The surface this nanobody covers on peptide methionine sulfoxide reductase from Alphaproteobacteria has two main parts: a helix near the N terminus, where leucines sit among small and charged residues, and a neighbouring hairpin with an exposed strand edge. The site extends past that strand to the start of another helix. All structures and binding effects described here are computed predictions, so none should be taken as a laboratory result.

The target sequence is: MTKADELSAFLDILGKLPNGFVRGSYGGSAYGVTIDRSTGCTRLFARELGGRDIVSFNLYRTPVGEVHLRPCEMSSAKVIDFVRGFSADSAGAIPVAE

The starting nanobody is: EVQLVESGGGLVQPGGSLRLSCAASGFTISDYFMSWVRQAPGKGLEWIGTIRTGGGTDYNPSLKSLVTISRDNSKNTLYLQMNSLRAEDTATYYCAAVKVELEDDDDDDPSYWGQGTTVTVSS

Modelled complex:
Amino acid sequence: MTKADELSAFLDILGKLPNGFVRGSYGGSAYGVTIDRSTGCTRLFARELGGRDIVSFNLYRTPVGEVHLRPCEMSSAKVIDFVRGFSADSAGAIPVAE
Amino acid sequence: EVQLVESGGGLVQPGGSLRLSCAASGFTISDYFMSWVRQAPGKGLEWIGTIRTGGGTDYNPSLKSLVTISRDNSKNTLYLQMNSLRAEDTATYYCAAVKVELEDDDDDDPSYWGQGTTVTVSS
């Protein structure tokens, strides 16, 4: 699997998660996940509920479409594995507003 | 030898639609993140969107309702469909195979760019 393939799968899953707070599970443990999306930057912070694990990263997109994954004091593998293995408790999509 | 050749640009009336093509040779487009980027006269580069290796798409939120990116892997060709065109969409449109970078990875993948195709939206 190429670096681009791995990141493509990661981005597909990340893109389906809602902005703001969502609860879910990873590896049999409950996590609270907060996602903030702004121009050229997606920030994710996840905390194990009732435990000590943390997942944190920024994802940057340049004006020419380059993608830069920047984990916060942890490996790229850790944050990629988390996103790919995380299951949100609810659909997570914000209902269409009028 | 890597080559990206954009085509399909030209003069179009406001409200019209246009499909741009980007034919690639020397590499397989489904192995890369492929982007469309535009530059209006006197302006900086503006990201339009990207199709990822797995086929998922990302779009500039300000353009999302007006554009669609697709590809035909059997023809190694990337497409940009643009609808409801306006004068401010006048630009040179580029396709690119863009770099993917992980923080703890020092692999240096090159970016490839086409020469661009010009779209003019005018009465």

Numbering runs sequentially along each chain, without an antibody scheme. Initially, binder F33 in CDR1 and R52, T53 and G54 in CDR2 face the target's N-terminal helix. Framework residues V37, L45, W47 and W113 gather around the hairpin turn at target P63 to G65, while CDR3 pairs backbone to backbone with target V67 and L69. Each variant is made from the best design so far, the incumbent, and compared with it.

T50Q, in CDR2, is a poorer predicted binder than the starting design. The threonine only grazes target R61 and G65, and with glutamine the complex cannot be placed reliably. A longer side chain may not fit beside the hairpin, but there are no dependable new contacts to support that inference. T50 stays.

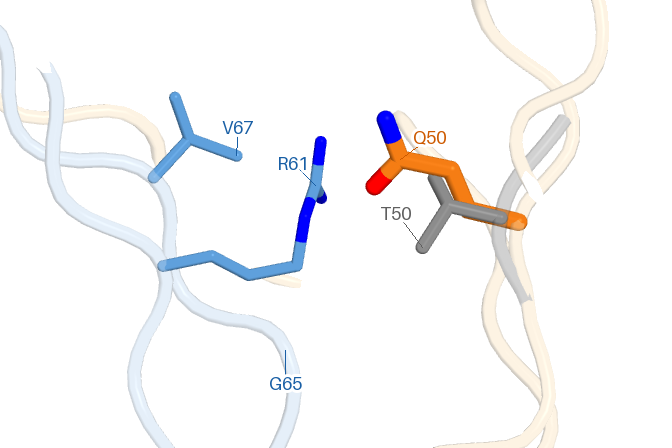
T50Q is shown near target R61, G65 and V67, with the old side chain in gray, the new one in orange and target residues in blue. In every panel, a dashed line is a polar contact in that particular model; the text goes by what most predictions agree on, which may be fewer bonds.

L102Y, in CDR3, leaves predicted binding about level. Leucine rests against target K3, L69 and I80. Tyrosine keeps those partners, reaches target S76 and hydrogen bonds to target E6. Elsewhere, binder K99 loses its backbone hydrogen bond to target V67, and binder E101 and E103 lose their packing against target H68 and P71, respectively. The added contacts may be offset by a looser fit along the strand, and the change is not kept.

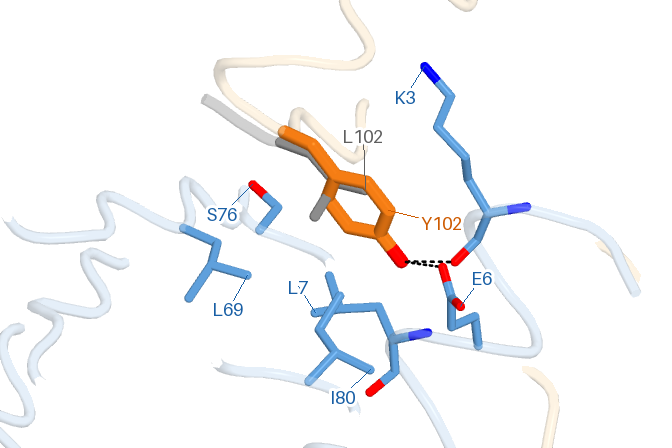
L102Y is shown with target K3, E6, L7, L69, S76 and I80.

With V100W, also in CDR3, the design suffers a large predicted loss. Valine lies against target L7, and its backbone hydrogen bonds to target K3. The tryptophan variant has no trustworthy binding arrangement. Since this position sits where helix and strand meet, a likely explanation is that the bulky indole cannot fit without displacing the loop. Valine is retained.

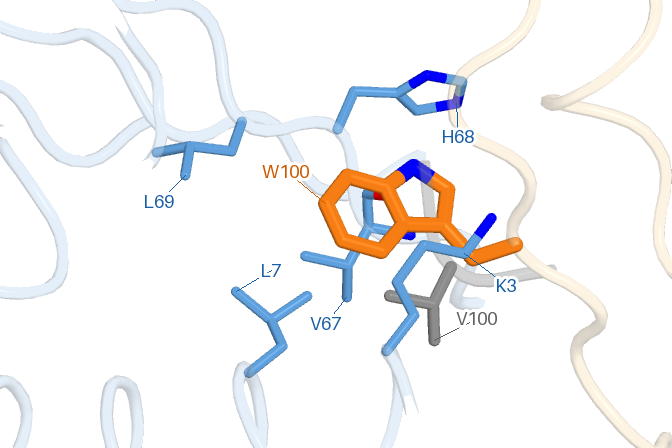
The V100W variant is laid onto the earlier design's pose, with target K3, L7, V67, H68 and L69.

G54L, in CDR2, outperforms the incumbent in silico. Glycine offers only a backbone hydrogen bond to target S8. Leucine preserves that bond and adds packing against target S8 and A9. Small residues leave room on a helix surface, and the leucine probably helps by covering a patch that glycine leaves open. This variant becomes the incumbent.

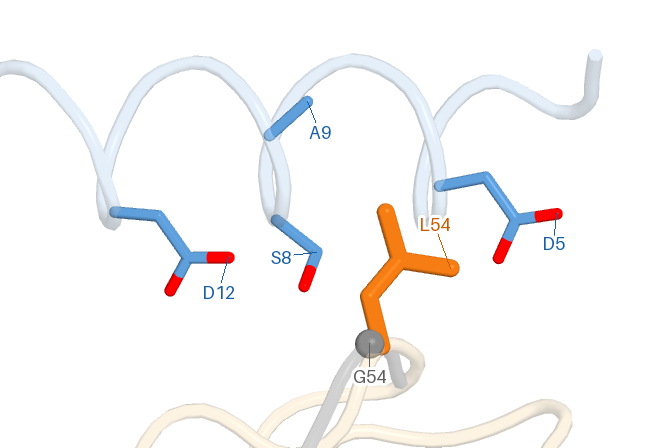
G54L is shown beside target D5, S8, A9 and D12.

E101Y, in the stretch of CDR3 that follows the target strand, brings a predicted gain. In the incumbent, glutamate makes backbone hydrogen bonds with target V67 and L69, both packs against and hydrogen bonds to H68, and forms a salt bridge with R70. Tyrosine keeps the backbone pairing and gives up the polar side-chain interactions, lying against both target E66 and H68. Alternate residues of a strand point the same way, so a flat ring can plausibly span the pair. Removing a negative charge near target E66 may also help.

The surroundings shift too. Binder W47, V100 and D104 gain packing against target V64, V67 and S76, respectively, while binder F33 loses target A4 and V67 and binder V98 loses target G65. E101Y is carried forward alongside G54L.

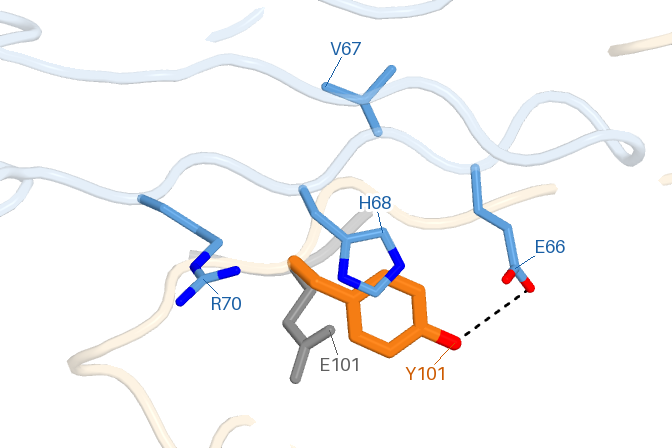
E101Y is shown with target E66, V67, H68 and R70.

K99R makes no appreciable difference in silico. In the incumbent, this CDR3 lysine only brushes target V67, and arginine has similarly marginal contact with target E66 and V67. The charge is conserved and no salt bridge to that glutamate appears, which fits the neutral outcome. Lysine stays.

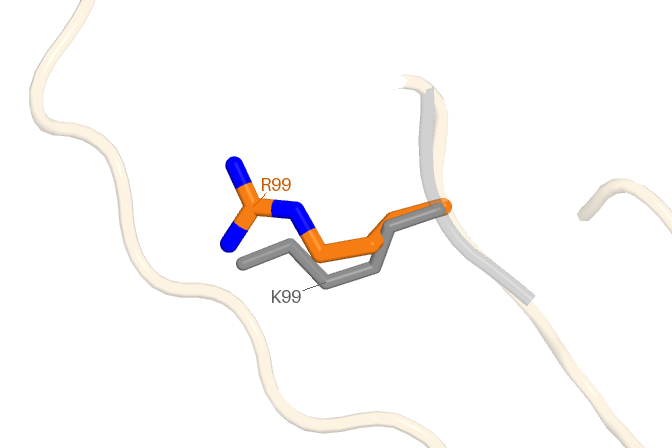
K99R is shown with no target residue close enough to be drawn.

Further along CDR3, P110E underperforms the incumbent in silico. Neither residue has a lasting contact with the target. Binder F33, V98 and E103 pick up packing against target V67, E66 and P71, respectively, but binder W47 loses target V64 and binder L102 loses target S76. Proline restricts the backbone, so it may help by holding the loop in shape, though these mixed shifts do not establish that. The proline is kept.

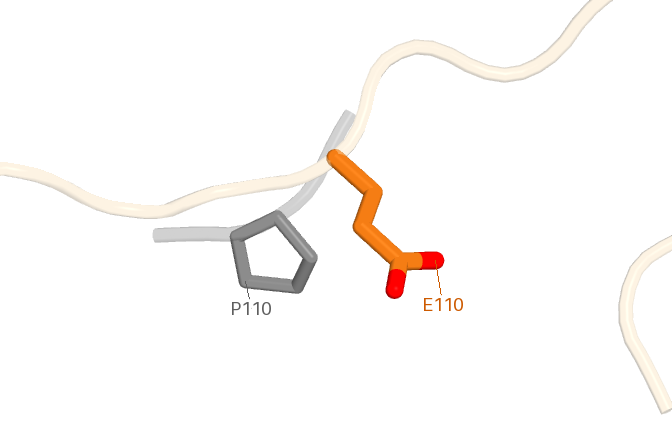
P110E is shown without target residues, as none lies near enough.

The CDR2 change T57I yields an essentially equivalent predicted binder. Threonine does not engage the target steadily, and neither does isoleucine. Extra hydrophobic surface presumably has little to offer when there is nothing to bury it against, and the incumbent stands.

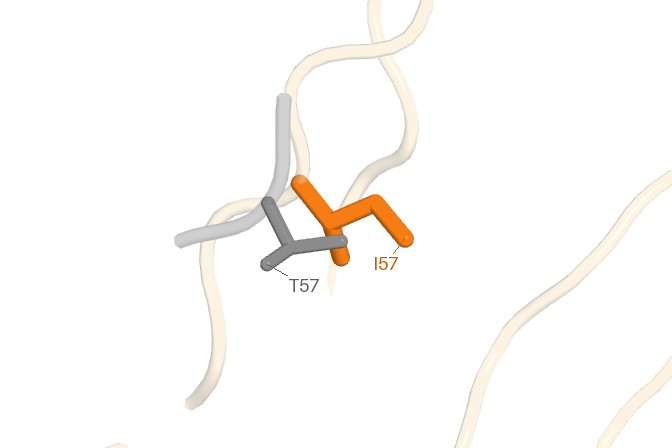
T57I is shown with no target residue in drawing range.

Predicted binding is about the same after D107Q in CDR3. The aspartate has only a glancing contact with target K3 in the incumbent, and glutamine has no consistent partner. An acid near a lysine can look important, but this pairing appears to contribute little. The change is set aside.

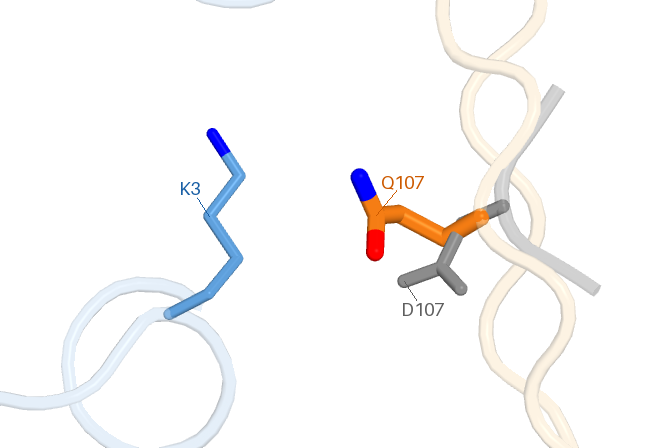
D107Q is shown with target K3.

S111D, near the end of CDR3, gives a better predicted binder. Neither serine nor aspartate makes steady contact with the target, so the contacts do not explain the result. An effect on loop conformation or longer-range electrostatics is possible but speculative. The new incumbent carries G54L, E101Y and S111D.

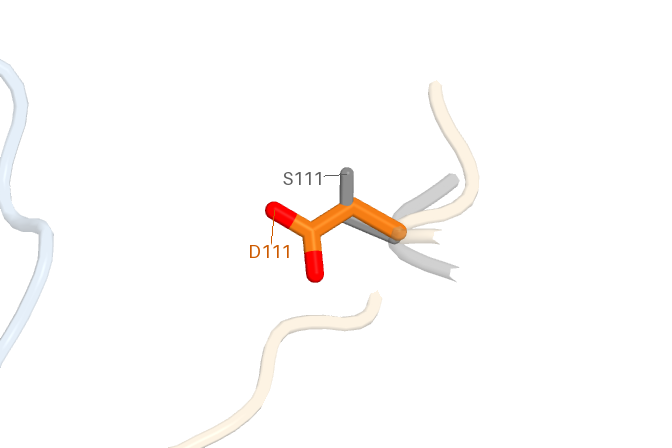
S111D is shown with no target residue near enough to include.

D58Y, in CDR2, produces a predicted loss. Aspartate sits against target R61 and forms a salt bridge with it, whereas tyrosine finds no stable contact. In the variant, binder R52 also ends up close to target R61, putting like charges together. The aspartate therefore seems useful both as a direct partner and as a counterweight in an arginine-rich corner of the interface. D58 is retained.

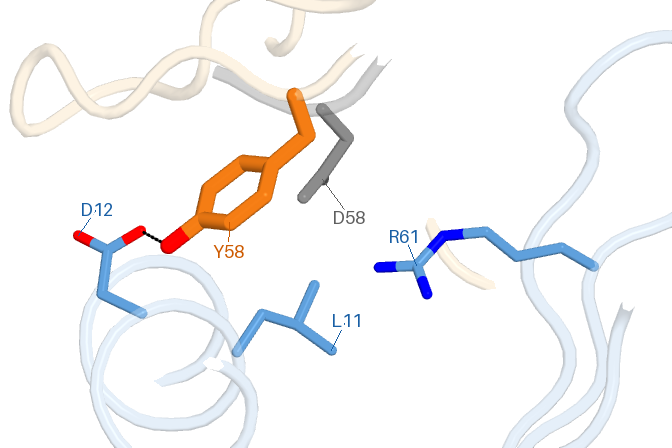
D58Y is shown with target L11, D12 and R61.

Back in CDR3, L102H is a far poorer predicted binder. Leucine contacts target L69 and S76 in this incumbent, and histidine touches the same residues. Binder K99 regains its backbone hydrogen bond to target V67, while binder Y101 loses its packing against target E66. Those differences hardly account for the size of the drop. Tyrosine is tolerated here in the starting background, so a ring alone is unlikely to be the problem. The compact, polar imidazole may simply be a poor match for target L69. Leucine stays.

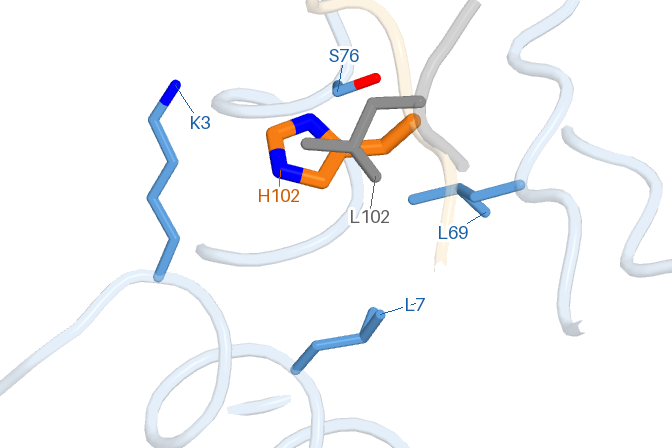
L102H is shown among target K3, L7, L69 and S76.

F33K, in CDR1, underperforms by a wide margin in silico. Phenylalanine covers target L7, S8 and L11, the largely hydrophobic face of the helix, and the lysine variant cannot be positioned with confidence. Replacing the ring probably removes central packing while putting a charge where it is costly to bury. The change is discarded.

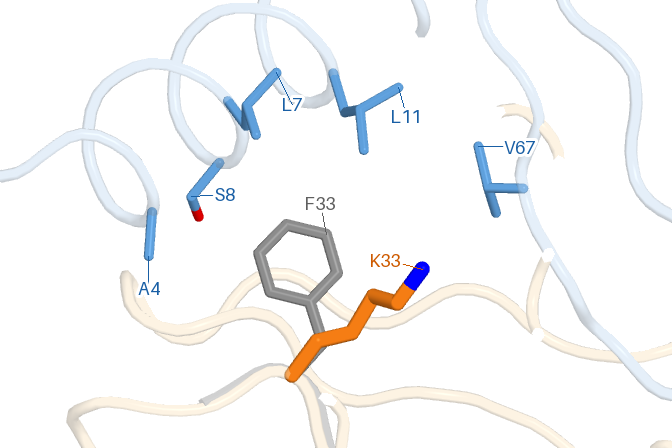
The F33K variant is laid onto the earlier design's pose, with target A4, L7, S8, L11 and V67.

T28P, also in CDR1, comes out roughly even with the incumbent in silico. Neither threonine nor proline maintains contact with the target. The loop apparently tolerates a more restricted backbone here without benefiting from it, so threonine remains.

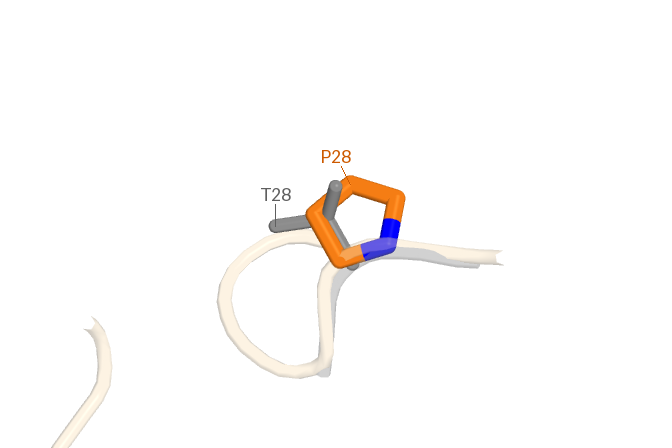
T28P is shown with no target residue close enough to appear.

A large predicted loss follows from Y101L in CDR3. Leucine preserves the backbone hydrogen bonds to target V67 and L69 and still touches H68, but it lacks tyrosine's contact with E66. Binder T53 also loses its hydrogen bond to the backbone of target A4. This suggests that being uncharged and hydrophobic is not enough at this position, and that tyrosine's reach and shape matter. Y101 is kept.

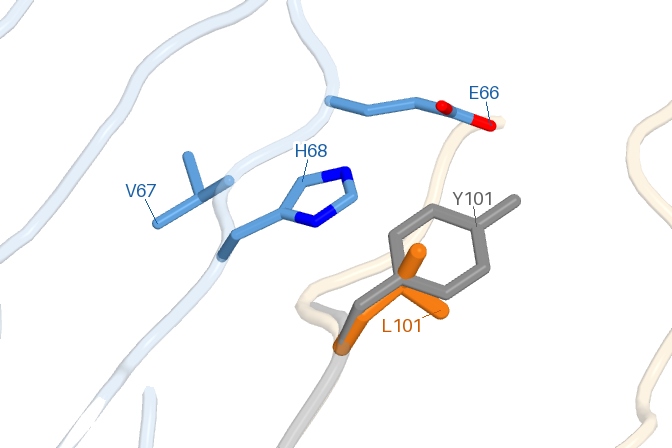
Y101L is shown with target E66, V67 and H68.

R52Y, in CDR2, makes the nanobody a poorer predicted binder. Both side chains lie against target S8 and L11, but tyrosine trades the salt bridge with target D12 for a hydrogen bond to target R61. Binder L54 also loses its packing against target A9, as does binder D58 against target R61. The neutral hydrogen bond apparently cannot make up for the missing charge pair and the disturbed neighbours. Arginine stays.

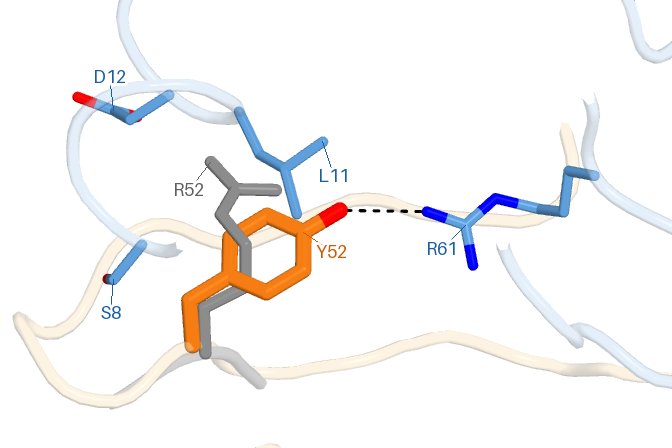
R52Y is shown with target S8, L11, D12 and R61.

Y101W, in CDR3, underperforms the incumbent heavily in silico. Tryptophan keeps the backbone pairing with target V67 and L69 and the packing against H68. It also adds a hydrogen bond to that histidine, and binder E103 gains a salt bridge with target R70. What disappears is the packing against target E66, which glutamate and leucine also lack. That common feature suggests tyrosine fits this stretch of strand particularly well, although it may not explain the whole drop. The change is not adopted.

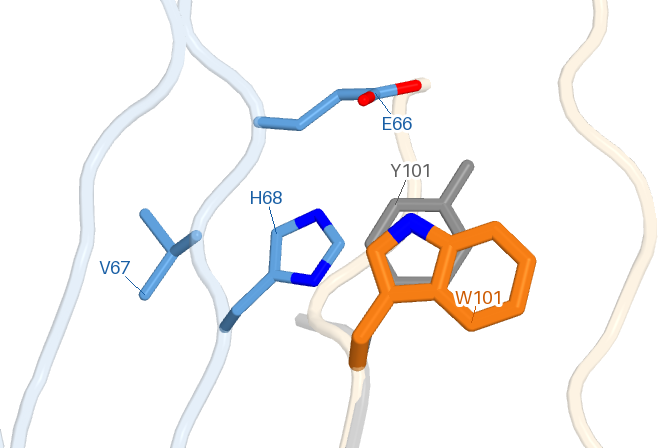
Y101W is shown beside target E66, V67 and H68.

The best design overall carries G54L, E101Y and S111D. It is a far better predicted binder than the starting nanobody, and its interface is modelled with confidence.

Its sequence is: EVQLVESGGGLVQPGGSLRLSCAASGFTISDYFMSWVRQAPGKGLEWIGTIRTLGGTDYNPSLKSLVTISRDNSKNTLYLQMNSLRAEDTATYYCAAVKVYLEDDDDDDPDYWGQGTTVTVSS

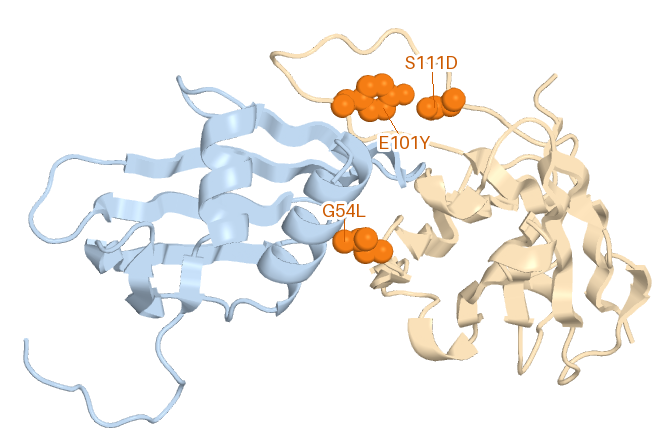
The whole final complex is shown with the target in pale blue, the binder in pale orange and the side chains that differ from the start as orange spheres.

Against the target's N-terminal helix, the predictions favor hydrophobic cover with polar partners around it. Binder F33 supplies a ring over target L7 and L11, binder L54 covers target S8 and A9, and a compact side chain such as binder V100 fits between helix and strand. At the rim, they favor a positive residue at binder position 52 for target D12 and an acid at position 58 for target R61.

Along the strand, the predictions favor CDR3 backbone pairing with target V67 and L69, tyrosine at binder position 101 across target E66 and H68, and leucine at position 102, where tyrosine is also tolerated in the starting background. Binder L45 and W47 hold the hairpin turn, T53 meets target A4 and D5, and E103 and D104 extend the interface to target R70 and S76, though no variant tests these residues. Away from direct contact, proline at binder position 110 and aspartate at 111 are preferred for uncertain reasons.

The changes to avoid, on these predictions, are extra bulk at binder positions 50 and 100, lysine at 33, histidine at 102, leucine or tryptophan at 101, and trading the salt bridge at either 52 or 58 for an aromatic ring.